The starting design is a 78-residue helical minibinder set against a helical face of its target, the co-chaperone DjlA N-terminal domain-containing protein from Donghicola. The structures and every effect on binding described here come from computation, not experiment.

Target sequence: MFASLKTLFAAPADAAPTYDSRTAVAALLVRAAKSEGTYSYDEIRAIDRSLARHFGLNVIEAMKLRAEGEKLERAEIDPQSMITAIRDALDPEERFGVLSGLWEVVLTSDTRTRGLDELLNSARRGFGIRRAESQIAREHALASM

Starting design: MKKFKDMNKKEKKKAAKEKEKEIEKMIDKKGDKVSEEKKDLVMGSFLSLGGSILKEGEKEDADEDFEEFKEWAKEELK

A model of the two together, with the target as the first chain:
């Protein structure tokens, strides 16, 4: 009822099909890892650890979820569509965890591009996370490494 | 047959290498029938799994995880 009214007034911003939110998280993490120009095994492990931690998955389930995320990411889905799907499906505590996972991928890489910084900022804003809280998410990522 | 969790460090590395060869053979059988992206996904996923197992030490389910990985890999490489 209220969800129906909310849907009626929501902008059709995504233009994309409905995703499984967990696949969207995996795809966003993959997009971040690929933004560095290489896609290393260390980054794959960071993604899998993050997915396992956030969704309570075993190592095989996390790996399978990341594989689905790679397929979604390769389909060249706009990052905003993934960010919007995550925002709509996850609560603020879960979104904080996703941002911490993004930071973990970033901190695994030796380089940090402008494109990656823009993706981080877009995710932070789309999740409704203030810059100060994002720095806390970064510190959590560092501590988990 | 000795379970992965009961192996010492040298035995674990040898067993992991044998499993890697098994995955390489699975991929090689497909040749040009599958894309390089799928080959990389499967091998990258295996190496990520192996690194996680070795880093976390004596995982109880390592042998079962590998069998499940192989079934997934077969589907991906079709």
């Amino acid at each position: 009822m209220f969800a129906s009214l909310k849907t009626l007034f929501a902008a059709p911003a995504d233009a994309a099909p409905t995703y499984d939110s967990r696949t969207a998280v995996a795809a966003l993490l993959v997009r971040a890892a690929k933004s560095e120009g290489t896609y290393s095994y260390d980054e794959i492990r960071a993604i899998d650890r993050s997915l396992a931690r956030h969704f309570g998955l075993n190592v095989i389930e996390a790996m399978k979820l990341r594989a689905e995320g790679e397929k979604l990411e390769r389909a060249e889905i706009d990052p905003q569509s993934m960010i919007t799907a995550i925002r709509d499906a996850l609560d603020p505590e879960e979104r904080f965890g996703v941002l911490s996972g993004l930071w973990e991928v970033v901190l695994t890489s030796d380089t940090r591009t402008r494109g990656l910084d823009e993706l981080l900022n877009s995710a932070r804003r789309g999740f409704g996370i203030r810059r100060a809280e994002s720095q806390i998410a970064r510190e959590h990522a560092l501590a988990s490494m | 047959m000795k379970k992965f969790k009961d192996m010492n460090k040298k035995e674990k590395k040898k067993a992991a290498k044998e499993k890697e060869k098994e995955i390489e053979k699975m991929i090689d059988k497909k040749g040009d029938k599958v894309s390089e992206e799928k080959k990389d996904l499967v091998m990258g996923s295996f190496l990520s799994l192996g690194g996680s197992i070795l880093k976390e030490g004596e995982k109880e389910d390592a042998d079962e995880d590998f069998e499940e990985f192989k079934e997934w890999a077969k589907e991906e490489l079709k």

The binder engages through its second and third helices. Its Leu41, Leu49, Phe69 and Trp72 cover a nonpolar strip formed by the target's Val59, Ile60, Met63 and Ala67, with hydrogen bonds and salt bridges around the margins. Each step mutates the template, the best binder so far.

## Step 1: Leu47, Lys55 and Phe69

We begin with Leu47 to Phe, Lys55 to Arg and Phe69 to Ile. Leu47 rests against target Tyr41 and Phe69 against target Met63, while Lys55 has no consistent partner. The variant ranks worse. Phe47 and Ile69 keep those contacts, but Arg55 sits near target Arg49, so charge repulsion may contribute.

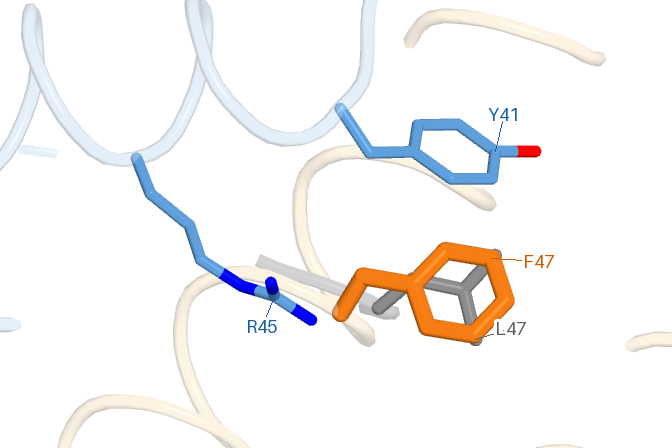
Leu47 to Phe beside target Tyr41 and Arg45, with the old side chain gray, the new one orange and target residues blue. Each close-up shows one of several predicted models, with close polar atoms joined by dashes; the text goes by what most predictions agree on, which may be fewer bonds.

## Step 2: Leu49 and Glu68

Leu49 to Gln comes with Glu68 to Pro. Leu49 lies on target Val59 and Ile60; Glu68 touches Ile60 and forms a salt bridge with target Lys64. The modelled interface deteriorates sharply, leaving no reliable pose. A polar amide on a nonpolar patch, or proline within a helix, could be responsible.

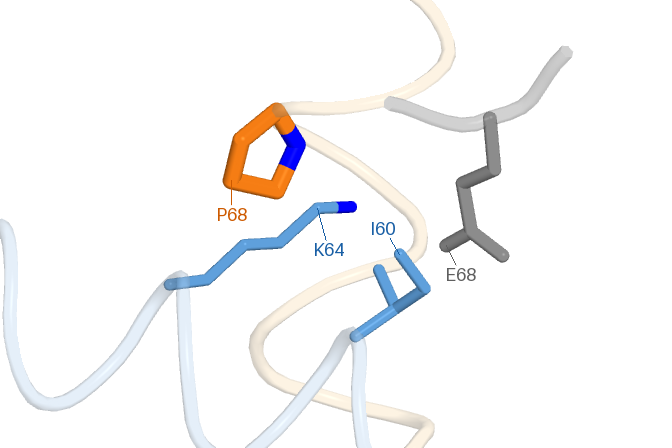
Glu68 to Pro, overlaid on the earlier pose, with target Ile60 and Lys64.

## Step 3: Glu20 and Asp65

The mutations are Glu20 to Gln, away from the interface, and Asp65 to Asn, where the aspartate leans on target Ile60. The pair is predicted to improve binding and becomes the template. Asn65 keeps that contact, and a neutral amide may be easier to seat against isoleucine, though Gln20 could also contribute. Leu49 trades target Ile60 for Met63, and Ser48 loses its hydrogen bond to target Asp48.

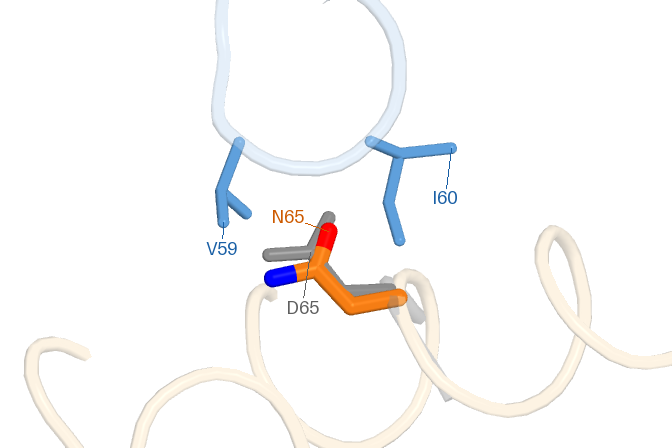
Asp65 to Asn near target Val59 and Ile60.

## Step 4: Glu68 and Trp72

Glu68 to Arg alters the partner of target Lys64, and Trp72 to Tyr replaces a ring spanning target Met63, Lys64 and Ala67. This ranks far worse, and the binder cannot be placed with confidence. Arginine would face a like charge, while tyrosine offers less nonpolar surface.

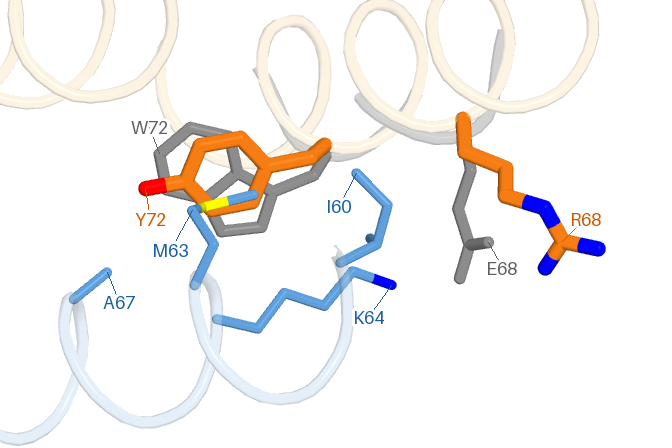
Trp72 to Tyr and Glu68 to Arg, overlaid on the earlier pose, with target Ile60, Met63, Lys64 and Ala67.

## Step 5: Glu37 and Leu41

Next come Glu37 to Gln and Leu41 to Phe. Glu37 pairs with target Arg74, and Leu41 sits over target Ala67. Predicted binding is severely impaired, with no dependable pose. Glutamine cannot form the salt bridge, and phenylalanine may crowd the helices apart.

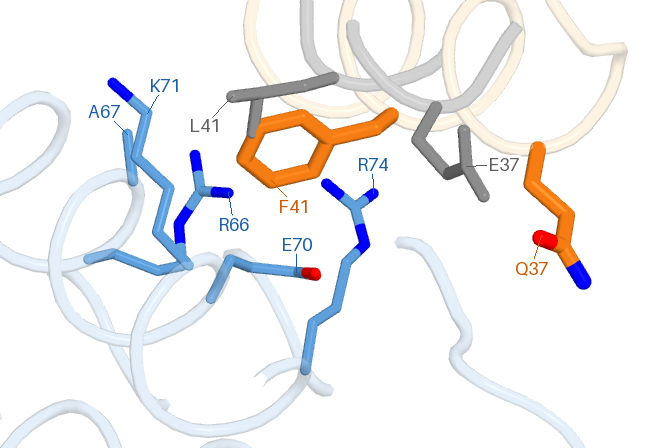
Leu41 to Phe and Glu37 to Gln, with target Arg66, Ala67, Glu70, Lys71 and Arg74.

## Step 6: Ser48 and Leu49

Ser48 to Asn and Leu49 to Ala change neighbors that currently touch target Ile44 and Met63, respectively. The result ranks much worse, and its placement is uncertain. Alanine probably leaves the nonpolar strip underfilled, and asparagine may not fit where serine does.

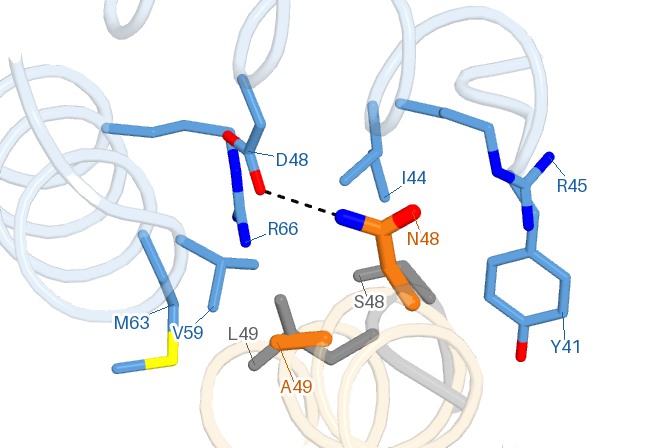
Ser48 to Asn and Leu49 to Ala, with target Tyr41, Ile44, Arg45, Asp48, Val59, Met63 and Arg66.

## Step 7: Leu47 and Lys70

Leu47 to His changes the residue against target Tyr41; Lys70 to Glu changes one without a steady contact. The modelled interface improves, and both mutations are carried forward. His47 still meets Tyr41, where a small polar ring may suit the tyrosine, while binder Glu70 remains unpartnered.

Several contacts rearrange, so the cause is unclear. Ser48 leaves target Ile44 and regains its hydrogen bond to Asp48, and Leu49 returns from target Met63 to Ile60. Ser52 loses target Val59, and Lys55 approaches the like-charged target Arg45.

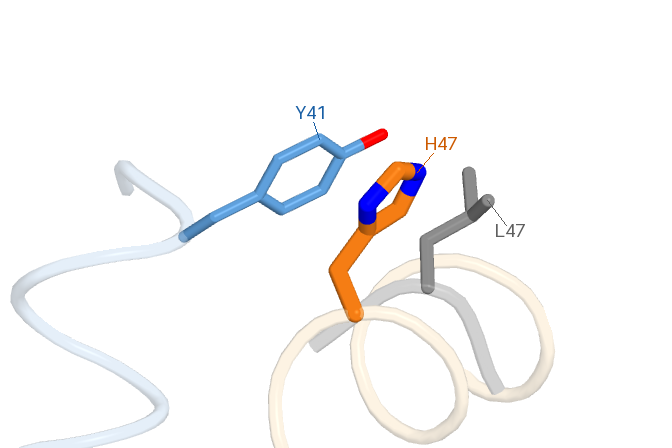
Leu47 to His against target Tyr41.

## Step 8: Gly51 and Glu68

Gly51, which grazes target Arg45, goes to Glu, and Glu68, beside target Ile60 and Lys64, goes to Tyr. The ranking falls steeply, and no convincing pose emerges. Tyrosine forfeits the salt bridge, and Glu51 may lack room despite its complementary charge.

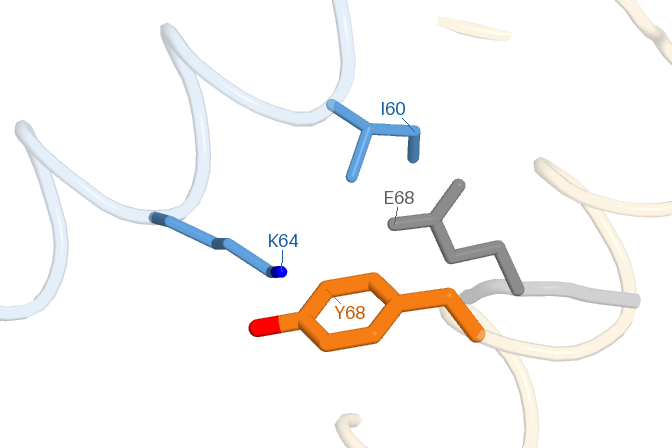
Glu68 to Tyr with target Ile60 and Lys64.

## Step 9: Gly44 and Ser48

Here Gly44 to Phe accompanies Ser48 to Asn. Gly44 just brushes target Tyr41, Ile44 and Arg66; Ser48 touches target Arg45 and hydrogen-bonds to Asp48. These mutations are predicted to impair binding greatly, and the pose is unresolved. Both add bulk where the helix runs close to the target, suggesting crowding.

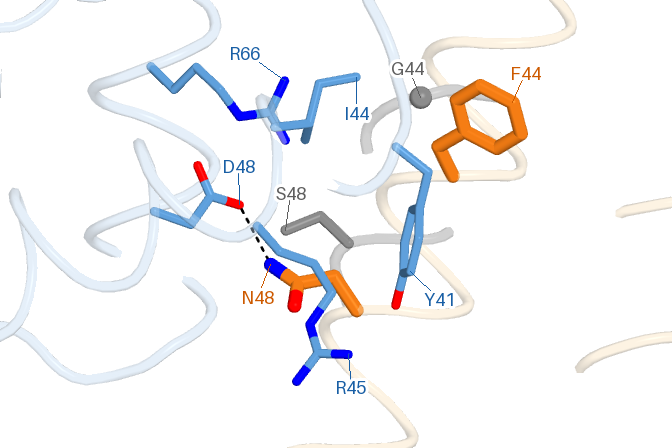
Ser48 to Asn and Gly44 to Phe, with target Tyr41, Ile44, Arg45, Asp48 and Arg66.

## Step 10: Ser45 and Asn65

This step makes Ser45 to Thr and Asn65 to Leu. Ser45 touches target Met63 and hydrogen-bonds to Arg66, while Asn65 contacts target Ile60. The modelled interface deteriorates. Both replacements keep those contacts, but Leu49 moves from target Val59 and Ile60 to Met63, and Glu68 loses its salt bridge. The added nonpolar bulk may nudge the helices out of position.

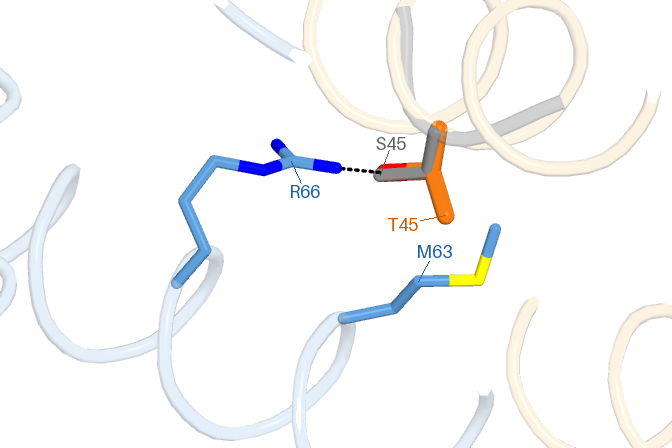
Ser45 to Thr with target Met63 and Arg66.

## Step 11: Gly44, Lys55 and Glu76

Gly44 to Tyr joins Lys55 to Asp and Glu76 to Gln. Gly44 skims target Tyr41, Ile44 and Arg66, and Lys55 lies near target Arg45. Glu76 pairs with target Lys71, close to the target's own Glu68. The combination ranks far worse.

Individually the new contacts look reasonable: Tyr44 reaches target Tyr39 and Ile44, Asp55 forms a salt bridge with Arg45, and Gln76 hydrogen-bonds to Lys71. Bulk at 44 or the lost charge at 76 may outweigh them.

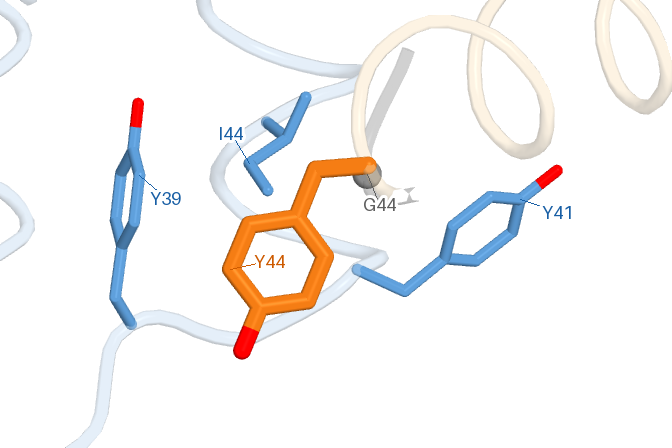
Gly44 to Tyr with target Tyr39, Tyr41 and Ile44.

## Step 12: Gly44 and Glu58

Gly44 to Ala adds a methyl group near target Tyr41, Ile44 and Arg66, and Glu58 to Val changes a loop residue touching target Val59. Predicted binding weakens. Val58 keeps its contact, while Ala44 only grazes Tyr41 and Ile44. Even a methyl may be unwelcome here, although the loop mutation could equally be responsible.

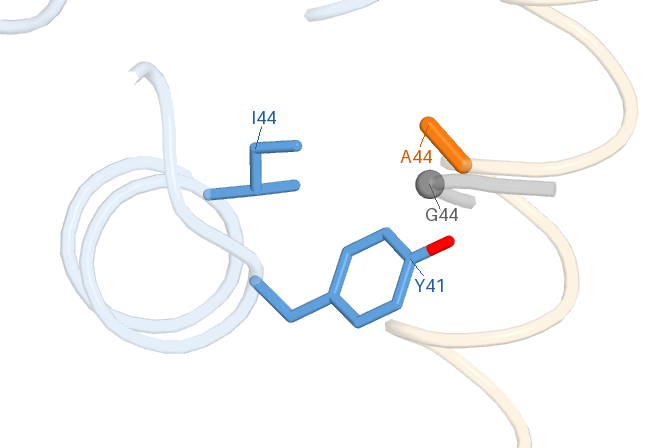
Gly44 to Ala with target Tyr41 and Ile44.

## Step 13: Glu68 and Phe69

Glu68 to Trp replaces the acid beside target Ile60 and Lys64, and Phe69 to Leu replaces the ring on target Met63. The modelled interface deteriorates badly, without a trustworthy pose. Losing the salt bridge and the aromatic contact with methionine are both plausible causes.

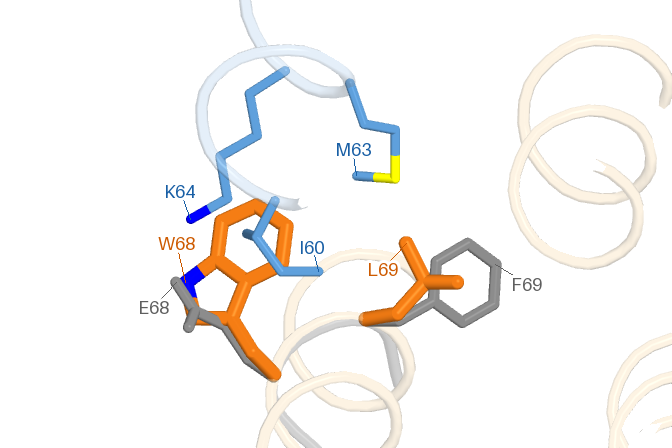
Glu68 to Trp and Phe69 to Leu, overlaid on the earlier pose, with target Ile60, Met63 and Lys64.

## Step 14: Lys13, Glu56 and Lys59

The mutations are Lys13 to Glu, Glu56 to Asp and Lys59 to Thr. Neither lysine has a steady target contact, and Glu56 scarcely reaches target Arg49. This variant ranks better and becomes the template.

Asp56 forms salt bridges with target Arg45 and Arg49, and Lys55 gains one with target Asp42. The shorter acid seems better placed between the arginines. Glu13 and Thr59 have no steady partners, but removing positive charge could also help against this basic face.

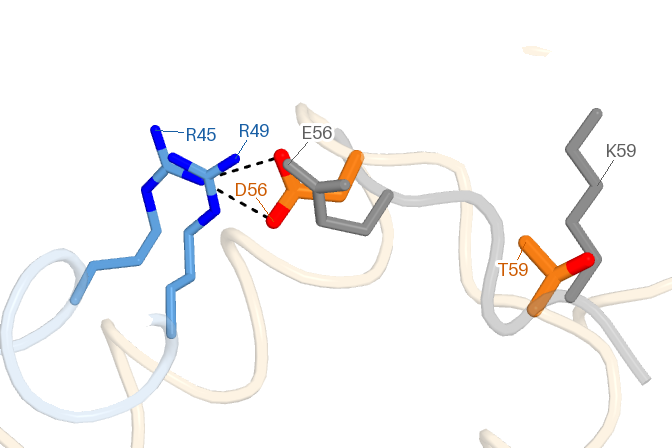
Glu56 to Asp with target Arg45 and Arg49.

## Step 15: Asp56 and Glu76

Asp56 to Glu lengthens the acid paired with target Arg45 and Arg49, while Glu76 to Gly removes the partner of target Lys71. A large loss of binding is predicted, with no credible pose. Earlier templates tolerate Glu56, so suspicion leans toward Gly76, which sacrifices a salt bridge and may loosen the helix end.

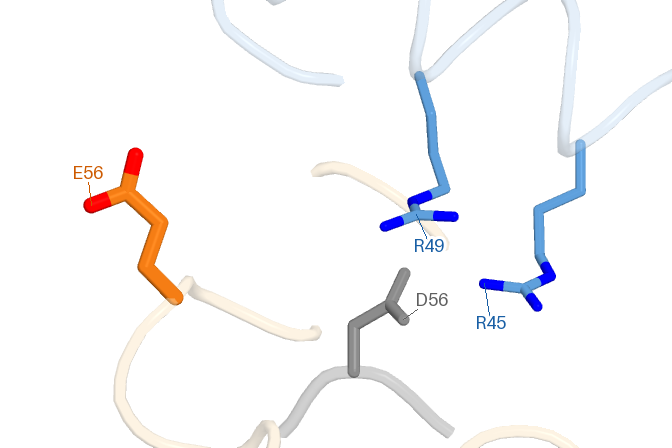
Asp56 to Glu, overlaid on the earlier pose, with target Arg45 and Arg49.

## Step 16: Asn65, Glu68 and Glu76

Asn65 to Val, Glu68 to Leu and Glu76 to Asp all lie on the third helix. Asn65 and Glu68 touch target Ile60, and the glutamates pair with target Lys64 and Lys71, respectively. The variant ranks far worse. Val65 and Leu68 still meet Ile60, but Asp76 has no steady contact, the pose shifts, and Lys55 loses target Asp42. Nonpolar contact apparently cannot replace the lost charge pairs.

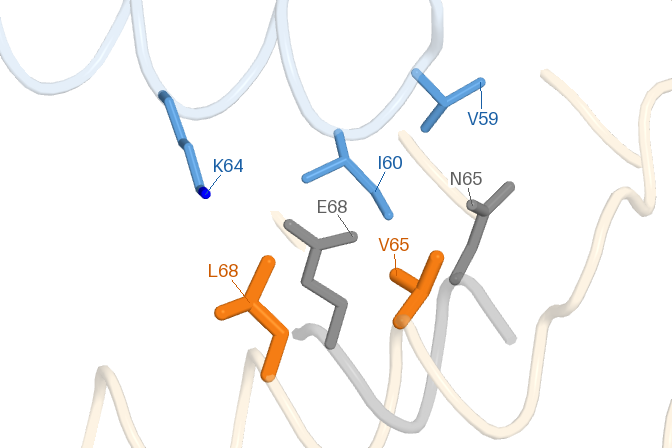
Glu68 to Leu and Asn65 to Val, with target Val59, Ile60 and Lys64.

## The resulting design

The best design is the template from step 14, carrying Glu13, Gln20, His47, Asp56, Thr59, Asn65 and Glu70. It ranks far better than the start, and its interface is confidently predicted.

Final sequence: MKKFKDMNKKEKEKAAKEKQKEIEKMIDKKGDKVSEEKKDLVMGSFHSLGGSILKDGETEDADENFEEFEEWAKEELK

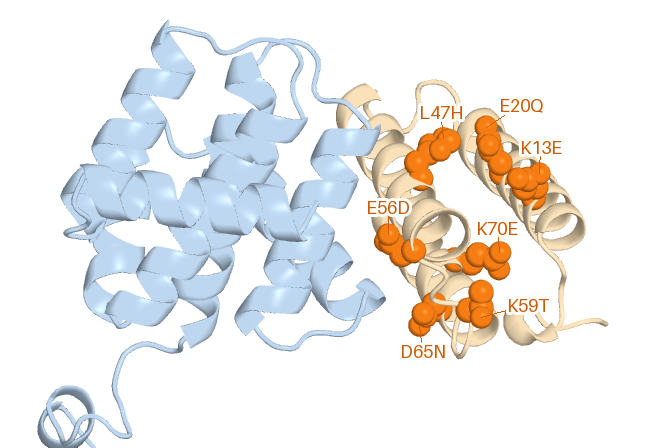
The final complex, with the target pale blue, the binder pale orange and side chains that differ from the start as orange spheres.

Because mutations always arrive together, preferences at single positions remain inferences. The predictions favor a nonpolar core of binder Leu41, Leu49, Phe69 and Trp72 over target Val59, Ile60, Met63 and Ala67. Where the second helix runs close, they favor small residues: Gly44, with Ser45 and Ser48 hydrogen-bonding to target Arg66 and Asp48. Modest polar side chains suit the edges, with His47 on target Tyr41 and Asn65 on target Ile60.

Around this core, the predictions favor acids that reach the target's basic residues: Glu37 for Arg74, Asp56 for Arg45 and Arg49, Glu68 for Lys64 and Glu76 for Lys71. Binder Lys55 adds a pairing with target Asp42. They argue against adding bulk at binder positions 44 and 48, shrinking the core residues or making them polar, and giving up Glu68 or Glu76, even when the replacement makes a plausible contact of its own.